# Editing a minibinder against a DUF1330 protein

An aspartate sits on a strand of our target, a charged side chain in a site that also holds loops and a partly hydrophobic helical surface. The target is a DUF1330 domain-containing protein from Actinomycetes, and its partner is a 90-residue minibinder. All structures and binding outcomes here are predictions from modelled interfaces, not measurements.

Target sequence: MTGYAIAHLTDVRIGPEVLEYITRIESTFEPFGGRWVVHGQAHDVLEGELLGDLVIIGFPSADLAHEWYASPAYREILPLRTAHSRATTVVVAGVPEGYRAQQTADKLT

Starting binder: SAEEEKRRREKRELREFLKRVPRLYAEVDAESGERMAELLREAREELREGYEYFRRRGFRDAANIVDVLIGHAENSLRKLRVEAERRAAQ

Predicted complex (target, then binder):
């Protein structure tokens, strides 16, 4: 199962440290199989509010996402972002390949 | 090799471009409301020019970094628009 690290960032102050973080973060997650899914692309709000920026990094598993987040390489650069932003960051496991919610509902009946 | 030299040039040129960005945002962050929105639109235009420059040179990694900053500027402009709409609805 894939895993995702997802961050919603608000109050980002663009400056030298945030720019350094942006240029270095990819090298911290590549050893864990991380890849960009969303890197702050503008998003359209269809309902409710999601002000700020959205980041999604995909990993081969949620365990690898956790290992990346705790890694010495990532922890070294993390303050460059957290000193200049507010963030909610989560890890979530994706569904298995071929997953269908209807299959799950059928089993319950 | 030629590929290594191109990557070295790309990193150098990106670094030089990024040195200008904190000044743009310092000016933005010192303002609010419509003045902040004006400055954000000006910053976005400069970022778009940099993006096109790197894209035309085949500097894809540099272009991708600048694209992140464009997205942030666009999300920031959306935030200001939402806030203005809320105030008008009070």
């Amino acid at each position: 199962m894939t895993g995702y690290a997802i961050a919603h960032l608000t109050d980002v102050r663009i400056g030298p440290e945030v720019l350094e973080y942006i240029t270095r973060i990819e090298s911290t997650f590549e050893p864990f199989g991380g890849r960009w899914v969303v890197h702050g692309q503008a998003h359209d709000v269809l309902e409710g509010e999601l002000l700020g920026d959205l980041v999604i990094i995909g990993f081969p598993s949620a365990d690898l996402a956790h290992e990346w987040y705790a890694s010495p390489a990532y922890r070294e650069i993390l303050p460059l972002r957290t000193a200049h932003s507010r963030a909610t960051t989560v890890v979530v496991a994706g569904v298995p390949e071929g997953y269908r919610a209807q299959q799950t509902a059928d089993k319950l009946t | 090799s030629a590929e290594e030299e191109k990557r070295r040039r790309e990193k150098r040129e990106l670094r030089e471009f990024l040195k200008r960005v904190p000044r743009l945002y310092a000016e933005v962050d010192a303002e609010s409301g419509e003045r902040m929105a004006e400055l954000l639109r000006e910053a976005r235009e400069e970022l778009r020019e940099g993006y096109e420059y790197f894209r035309r040179r085949g500097f894809r990694d540099a272009a991708n970094i600048v694209d992140v900053l464009i997205g942030h500027a666009e999300n920031s402009l959306r935030k200001l628009r939402v806030e203005a709409e809320r105030r008008a609805a009070q």

That aspartate is the target's D53. The binder's first helix lies along target residues I14 to L19, while its third runs from target I22 past H39 and D53 to E49. Every edit is to the binder, and each design is compared with the current lead, initially the starting sequence.

## R15Q

What happens when an arginine in the first helix becomes glutamine?

Result: R15Q is predicted to be harmless, with no real gain. Neither side chain makes a lasting contact with the target, which probably explains why the charge is dispensable. The lead is unchanged.

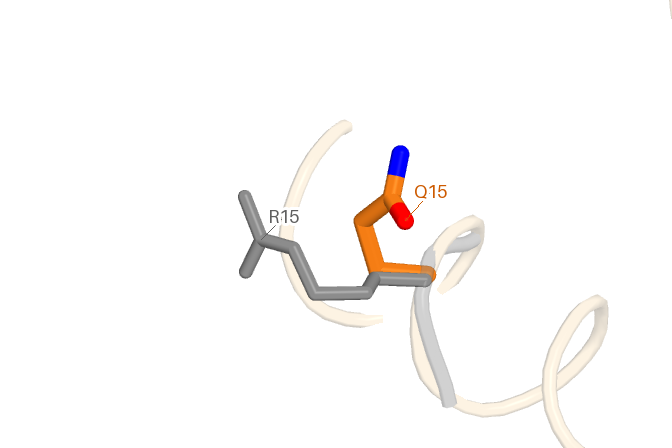
R15Q, with no target residue near enough to draw; close-ups show old side chains in gray, new ones in orange and target residues in blue. Throughout, dashed lines are the polar contacts of just the one model drawn; the text follows the consensus of the predictions, so the two can differ.

## L18K, L69K and R86N

How do two new lysines and an asparagine fare?

Result: The trio is predicted to destabilize the complex severely and is dropped. In the lead, both leucines rest against target L19, and binder R86 forms a salt bridge with target E49. The variant cannot be placed reliably, so its contacts are unknown. Putting charge against a hydrophobic patch while removing an ion pair could be costly, but no single edit can be blamed.

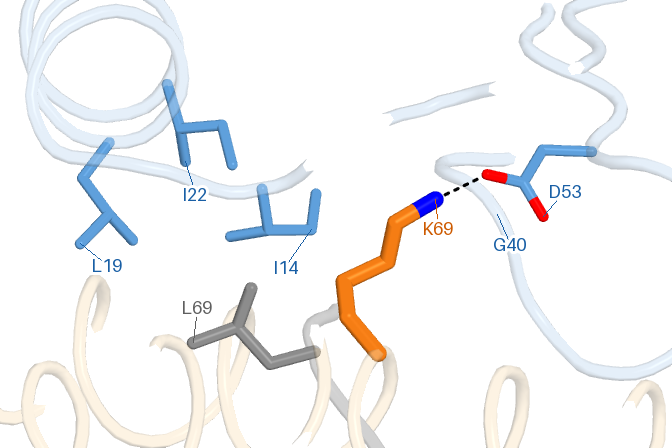
L69K with target I14, L19, I22, G40 and D53.

## V68A

What does trimming a third-helix valine to alanine do?

Result: V68A is a predicted gain and becomes the current lead. Alanine still touches target H39, as valine did, and binder D67 picks up a hydrogen bond to target Q41. The smaller side chain may let the helix settle more comfortably here.

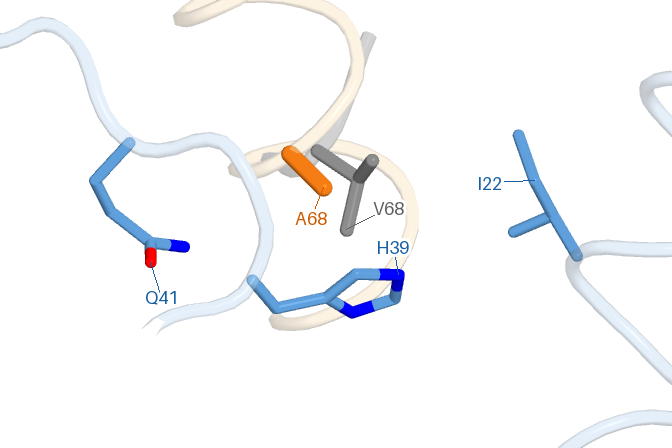
V68A with target I22, H39 and Q41.

## L18I, D67E and R78K

Do three conservative swaps make a difference?

Result: This design is expected to be a weaker binder, so the lead stays. Isoleucine sits against target L19, which the lead's L18 only grazes, but the longer E67 loses the hydrogen bond to target Q41. K78 keeps arginine's bond to the backbone of target H43, trading its other contacts with H43 and V45 for a salt bridge to target D44. Binder N75 gains contacts too. Which edit tips the balance is unclear.

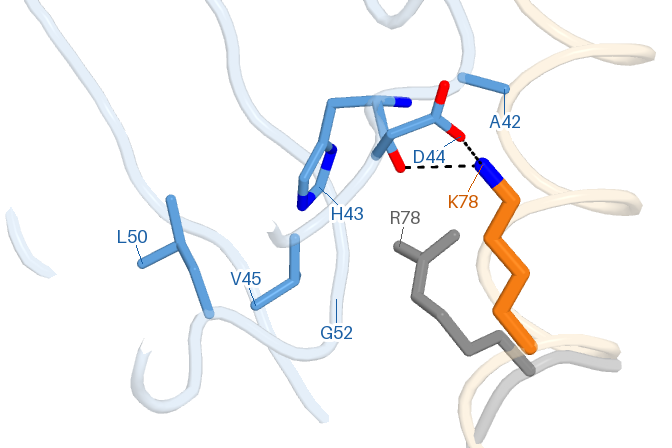
R78K with target A42, H43, D44, V45, L50 and G52.

## L18P, N75W and R78E

What about a proline, a tryptophan and a charge reversal together?

Result: A large predicted loss rules this design out, and the model finds no convincing way to dock it. In the lead, L18 brushes target L19 and T23, N75 hydrogen-bonds to target D53 and the G52 backbone, and R78 bonds to target H43. Proline could disrupt the first helix, tryptophan could crowd the interface, and glutamate could be repelled by nearby acidic residues.

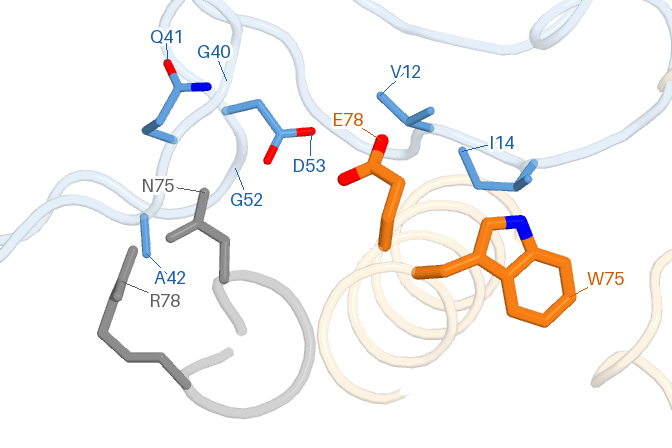
N75W and R78E laid onto the earlier design's pose, with target V12, I14, G40, Q41, A42, G52 and D53.

## R78T

How does a short threonine compare with this third-helix arginine?

Result: Predicted binding hardly changes, and the lead holds. Arginine's hydrogen bonds to target H43 and its packing against H43 and V45 disappear, leaving threonine just skimming target L51. Binder N75 gains packing against target G52. That may compensate, or the arginine may contribute less than its contacts suggest.

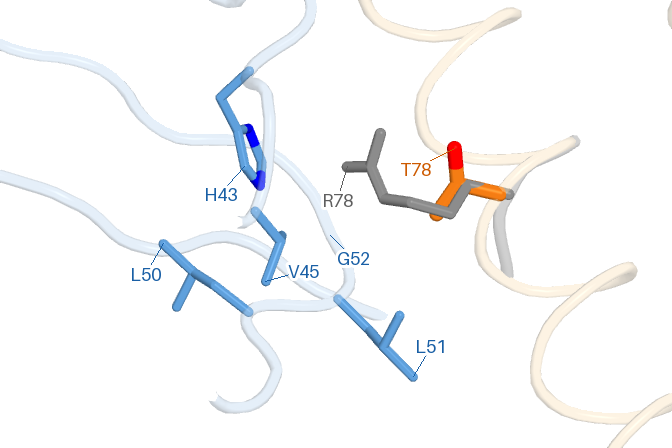
R78T with target H43, V45, L50, L51 and G52.

## P22Y, D67S and H72K

What follows from adding tyrosine to the first helix, and serine and lysine to the third?

Result: The combination is computed to be highly unfavorable and is discarded. Y22 keeps proline's contacts with target G15 and P16 but loses L19, as does binder V21. S67 gives up the hydrogen bond to target Q41, and K72 the one to target D53. Binder D61 also comes near the like-charged target E26. This design alone cannot separate those effects.

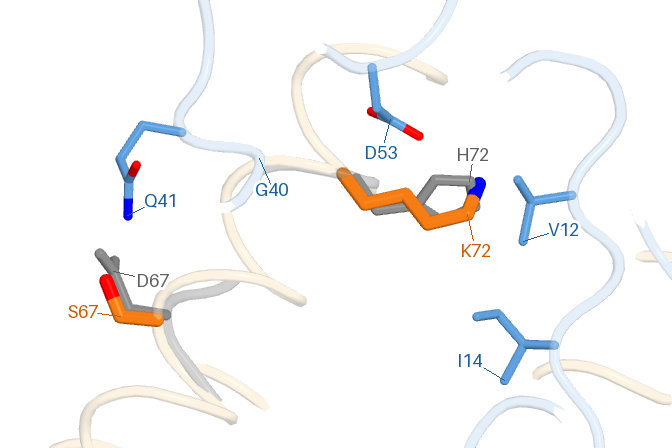
H72K and D67S with target V12, I14, G40, Q41 and D53.

## K79R

Does it matter which positive residue occupies this third-helix position?

Result: K79R is predicted to be neutral and is not kept. Both side chains lie against target L51, but only lysine forms a salt bridge with target D11. That particular ion pair therefore seems optional.

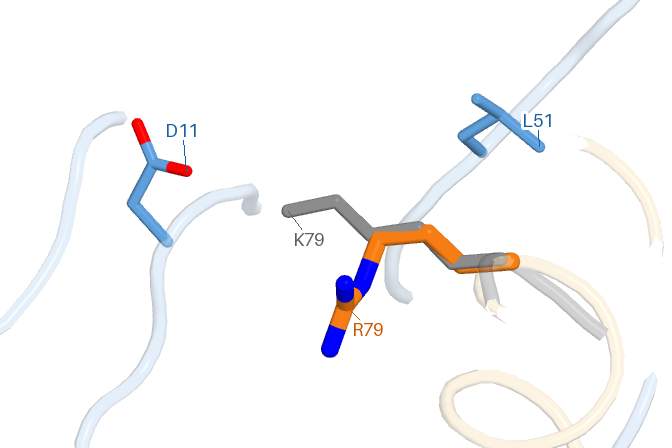
K79R with target D11 and L51.

## A68M, L69F and R78A

How does the third helix take two larger side chains and one smaller?

Result: These edits are expected to make a much weaker binder, and the lead remains. M68 reaches beyond target H39 to I22, F69 adds target I14 and I22 to its L19 contact, and A78 lets go of target H43 and V45. Meanwhile, binder V21, P22 and D67 lose contacts with target L19, P16 and Q41, respectively. Since threonine is tolerated at 78, the added bulk is a reasonable suspect, perhaps wedging the surfaces apart.

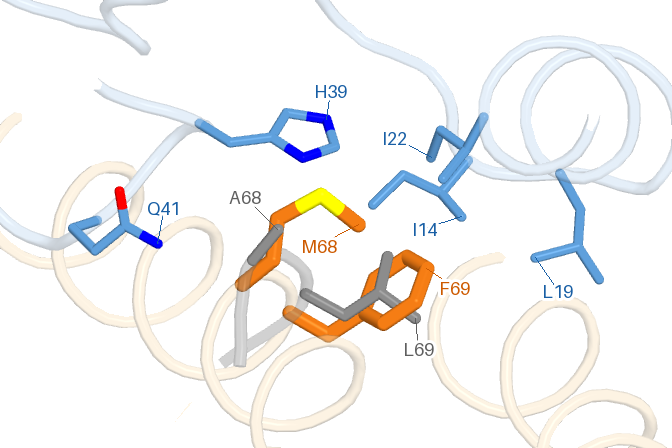
L69F and A68M with target I14, L19, I22, H39 and Q41.

## E74P

What does proline do partway along the third helix?

Result: E74P is predicted to be very harmful and is set aside. Glutamate's contact with target A42 vanishes, and the binder adopts a different pose. Proline cannot donate a backbone hydrogen bond, so a distorted helix is a plausible cause.

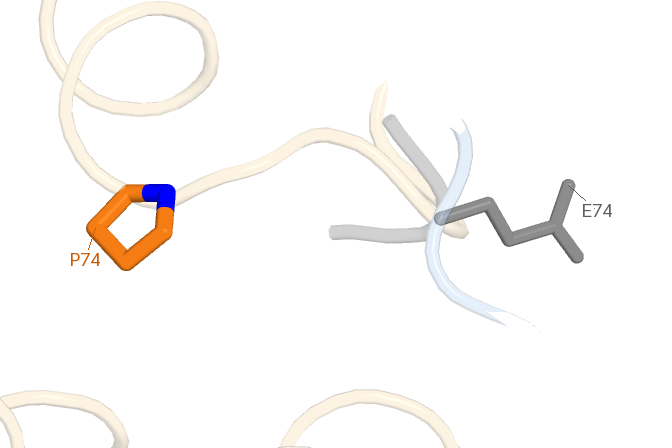
E74P, with the old binder laid onto the new pose and no target residue near enough to draw.

## H72K

What does this histidine-to-lysine edit do alone?

Result: H72K is predicted to destabilize the complex sharply, leaving the lead in place. Lysine still lies against target V12, I14 and D53, but histidine's hydrogen bond to D53 is gone. A positive charge beside an aspartate sounds attractive, yet this partly hydrophobic spot seems to prefer a compact ring with a well-aimed donor. This edit could also account for the earlier loss with P22Y and D67S.

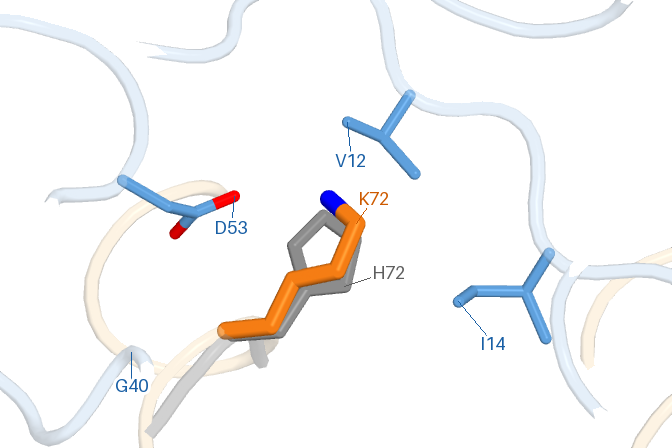
H72K with target V12, I14, G40 and D53.

## D29Y

What if a first-helix aspartate becomes tyrosine?

Result: D29Y is predicted to stabilize the complex and takes over as the current lead. Aspartate has no lasting target contact, whereas tyrosine lies against target R13 and hydrogen-bonds to the backbone of target I14. Its reach, flat ring and hydroxyl appear well suited to a loop offering both a long side chain and exposed backbone.

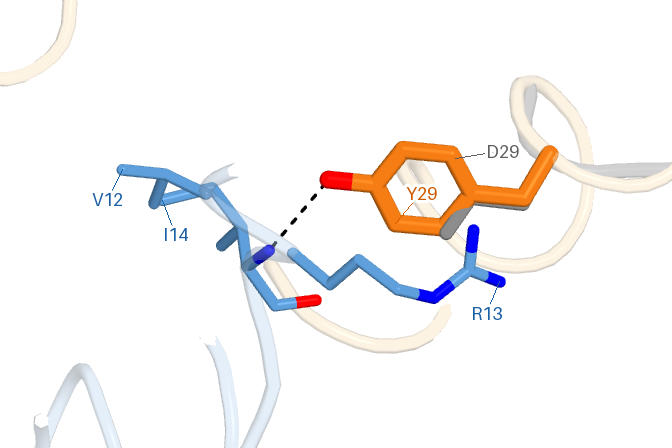
D29Y with target V12, R13 and I14.

## P22A, E31H and R78T

How does R78T fare alongside an alanine in the first helix and a histidine in the following loop?

Result: The set is computed to be favorable, and all three edits enter the current lead. A22 keeps target G15 and P16 but loses L19, while position 31 stays clear of the target. T78 again surrenders arginine's bonds and only skims target L51. Binder Y29 gains a hydrogen bond to the target V12 backbone, and N75 gains packing against target G52. Removing proline may steady the first helix, though no design isolates that effect.

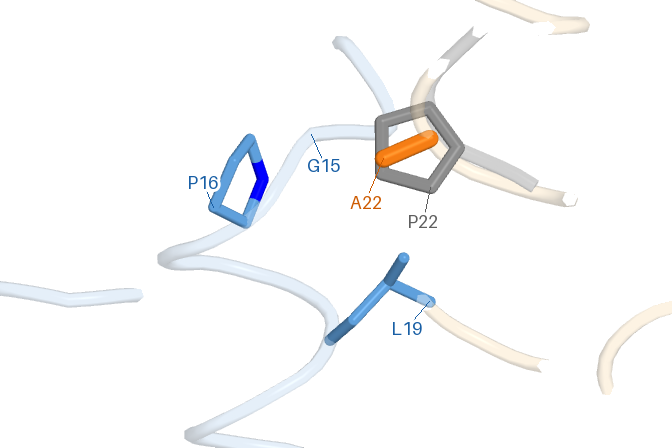
P22A with target G15, P16 and L19.

## N75M

What happens when a polar third-helix residue turns hydrophobic?

Result: There is no appreciable predicted gain or loss, so asparagine stays. Its hydrogen bonds to target D53 and the G52 backbone give way to methionine's packing against target A42, H43, L51 and G52. The two ways of filling this space seem roughly equivalent.

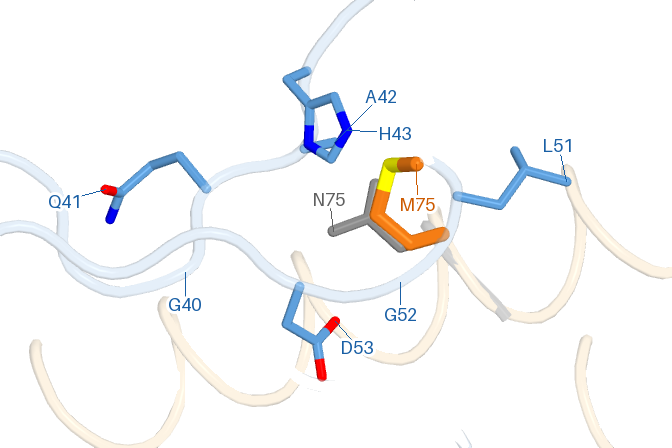
N75M with target G40, Q41, A42, H43, L51, G52 and D53.

## L18E

How does glutamate compare with this first-helix leucine?

Result: L18E is expected to bind about as well as the lead and is not adopted. Glutamate maintains the contact with target L19 and adds a hydrogen bond to target T23. Its methylenes may supply enough packing while its charged tip finds a polar partner.

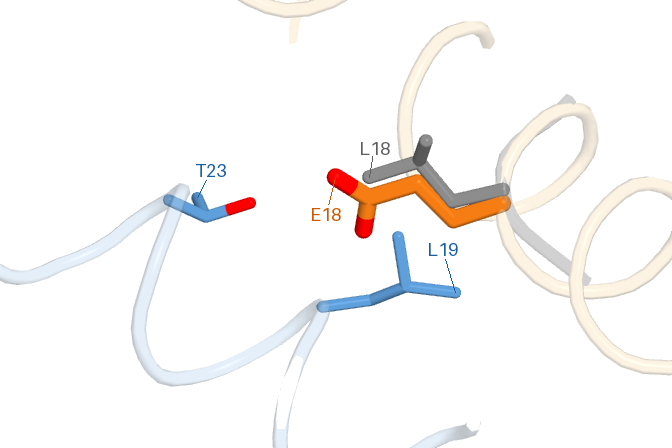
L18E with target L19 and T23.

## A22E, Y25F and E27V

What do these three first-helix edits add up to?

Result: Together they are predicted to be harmless but no help, and the lead stands. E22 touches target P16 but no longer G15, F25 preserves tyrosine's contact with target I14, and position 27 remains out of contact. Binder Y29 loses its bond to the target V12 backbone, at no evident net cost.

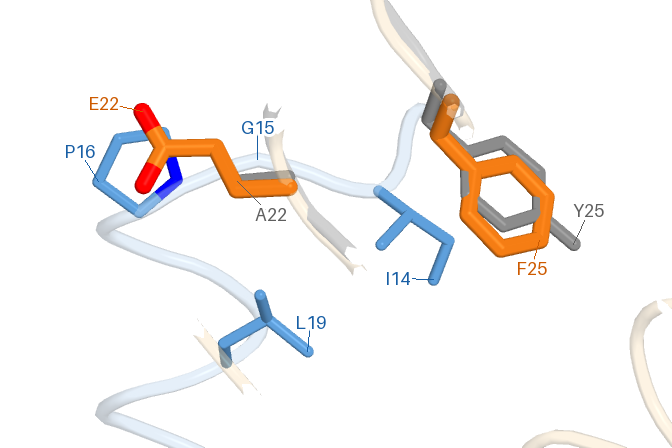
A22E and Y25F with target I14, G15, P16 and L19.

## The overall best design

The best design carries P22A, D29Y, E31H, V68A and R78T. It is expected to be a much stronger binder than the start, and its interface is modelled with confidence.

Final binder: SAEEEKRRREKRELREFLKRVARLYAEVYAHSGERMAELLREAREELREGYEYFRRRGFRDAANIVDALIGHAENSLTKLRVEAERRAAQ

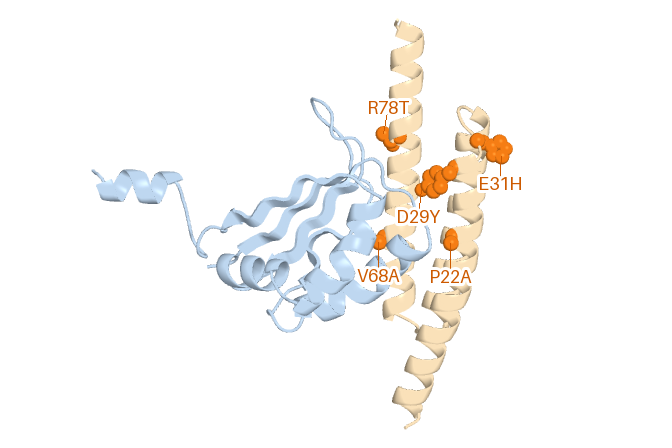
The final complex, with the target in pale blue, the binder in pale orange and side chains that differ from the start as orange spheres.

## What this target wants

The predictions favor histidine at binder position 72, nestled against target V12 and I14 and bonded to D53. They also favor tyrosine at 29, gripping the target's V12–I14 loop, and a small alanine at 68 beside target H39. Binder V21, I65 and L69 cover the hydrophobic patch around target L19 and I22, while an aromatic residue at 25 meets target I14. Binder V82 against target L51 and R86 paired with target E49 complete the far end, though neither is tested alone.

Other binder positions look flexible: 18 accepts leucine or glutamate, 75 asparagine or methionine, 78 arginine or threonine, and 79 lysine or arginine. Alanine at 22 belongs to a favorable combination.

The clearest things to avoid are lysine at 72 and proline at 74. Extra bulk at 68 and 69, charge at 69, proline at 18, and tryptophan at 75 or glutamate at 78 also look risky, although that evidence comes only from combined edits.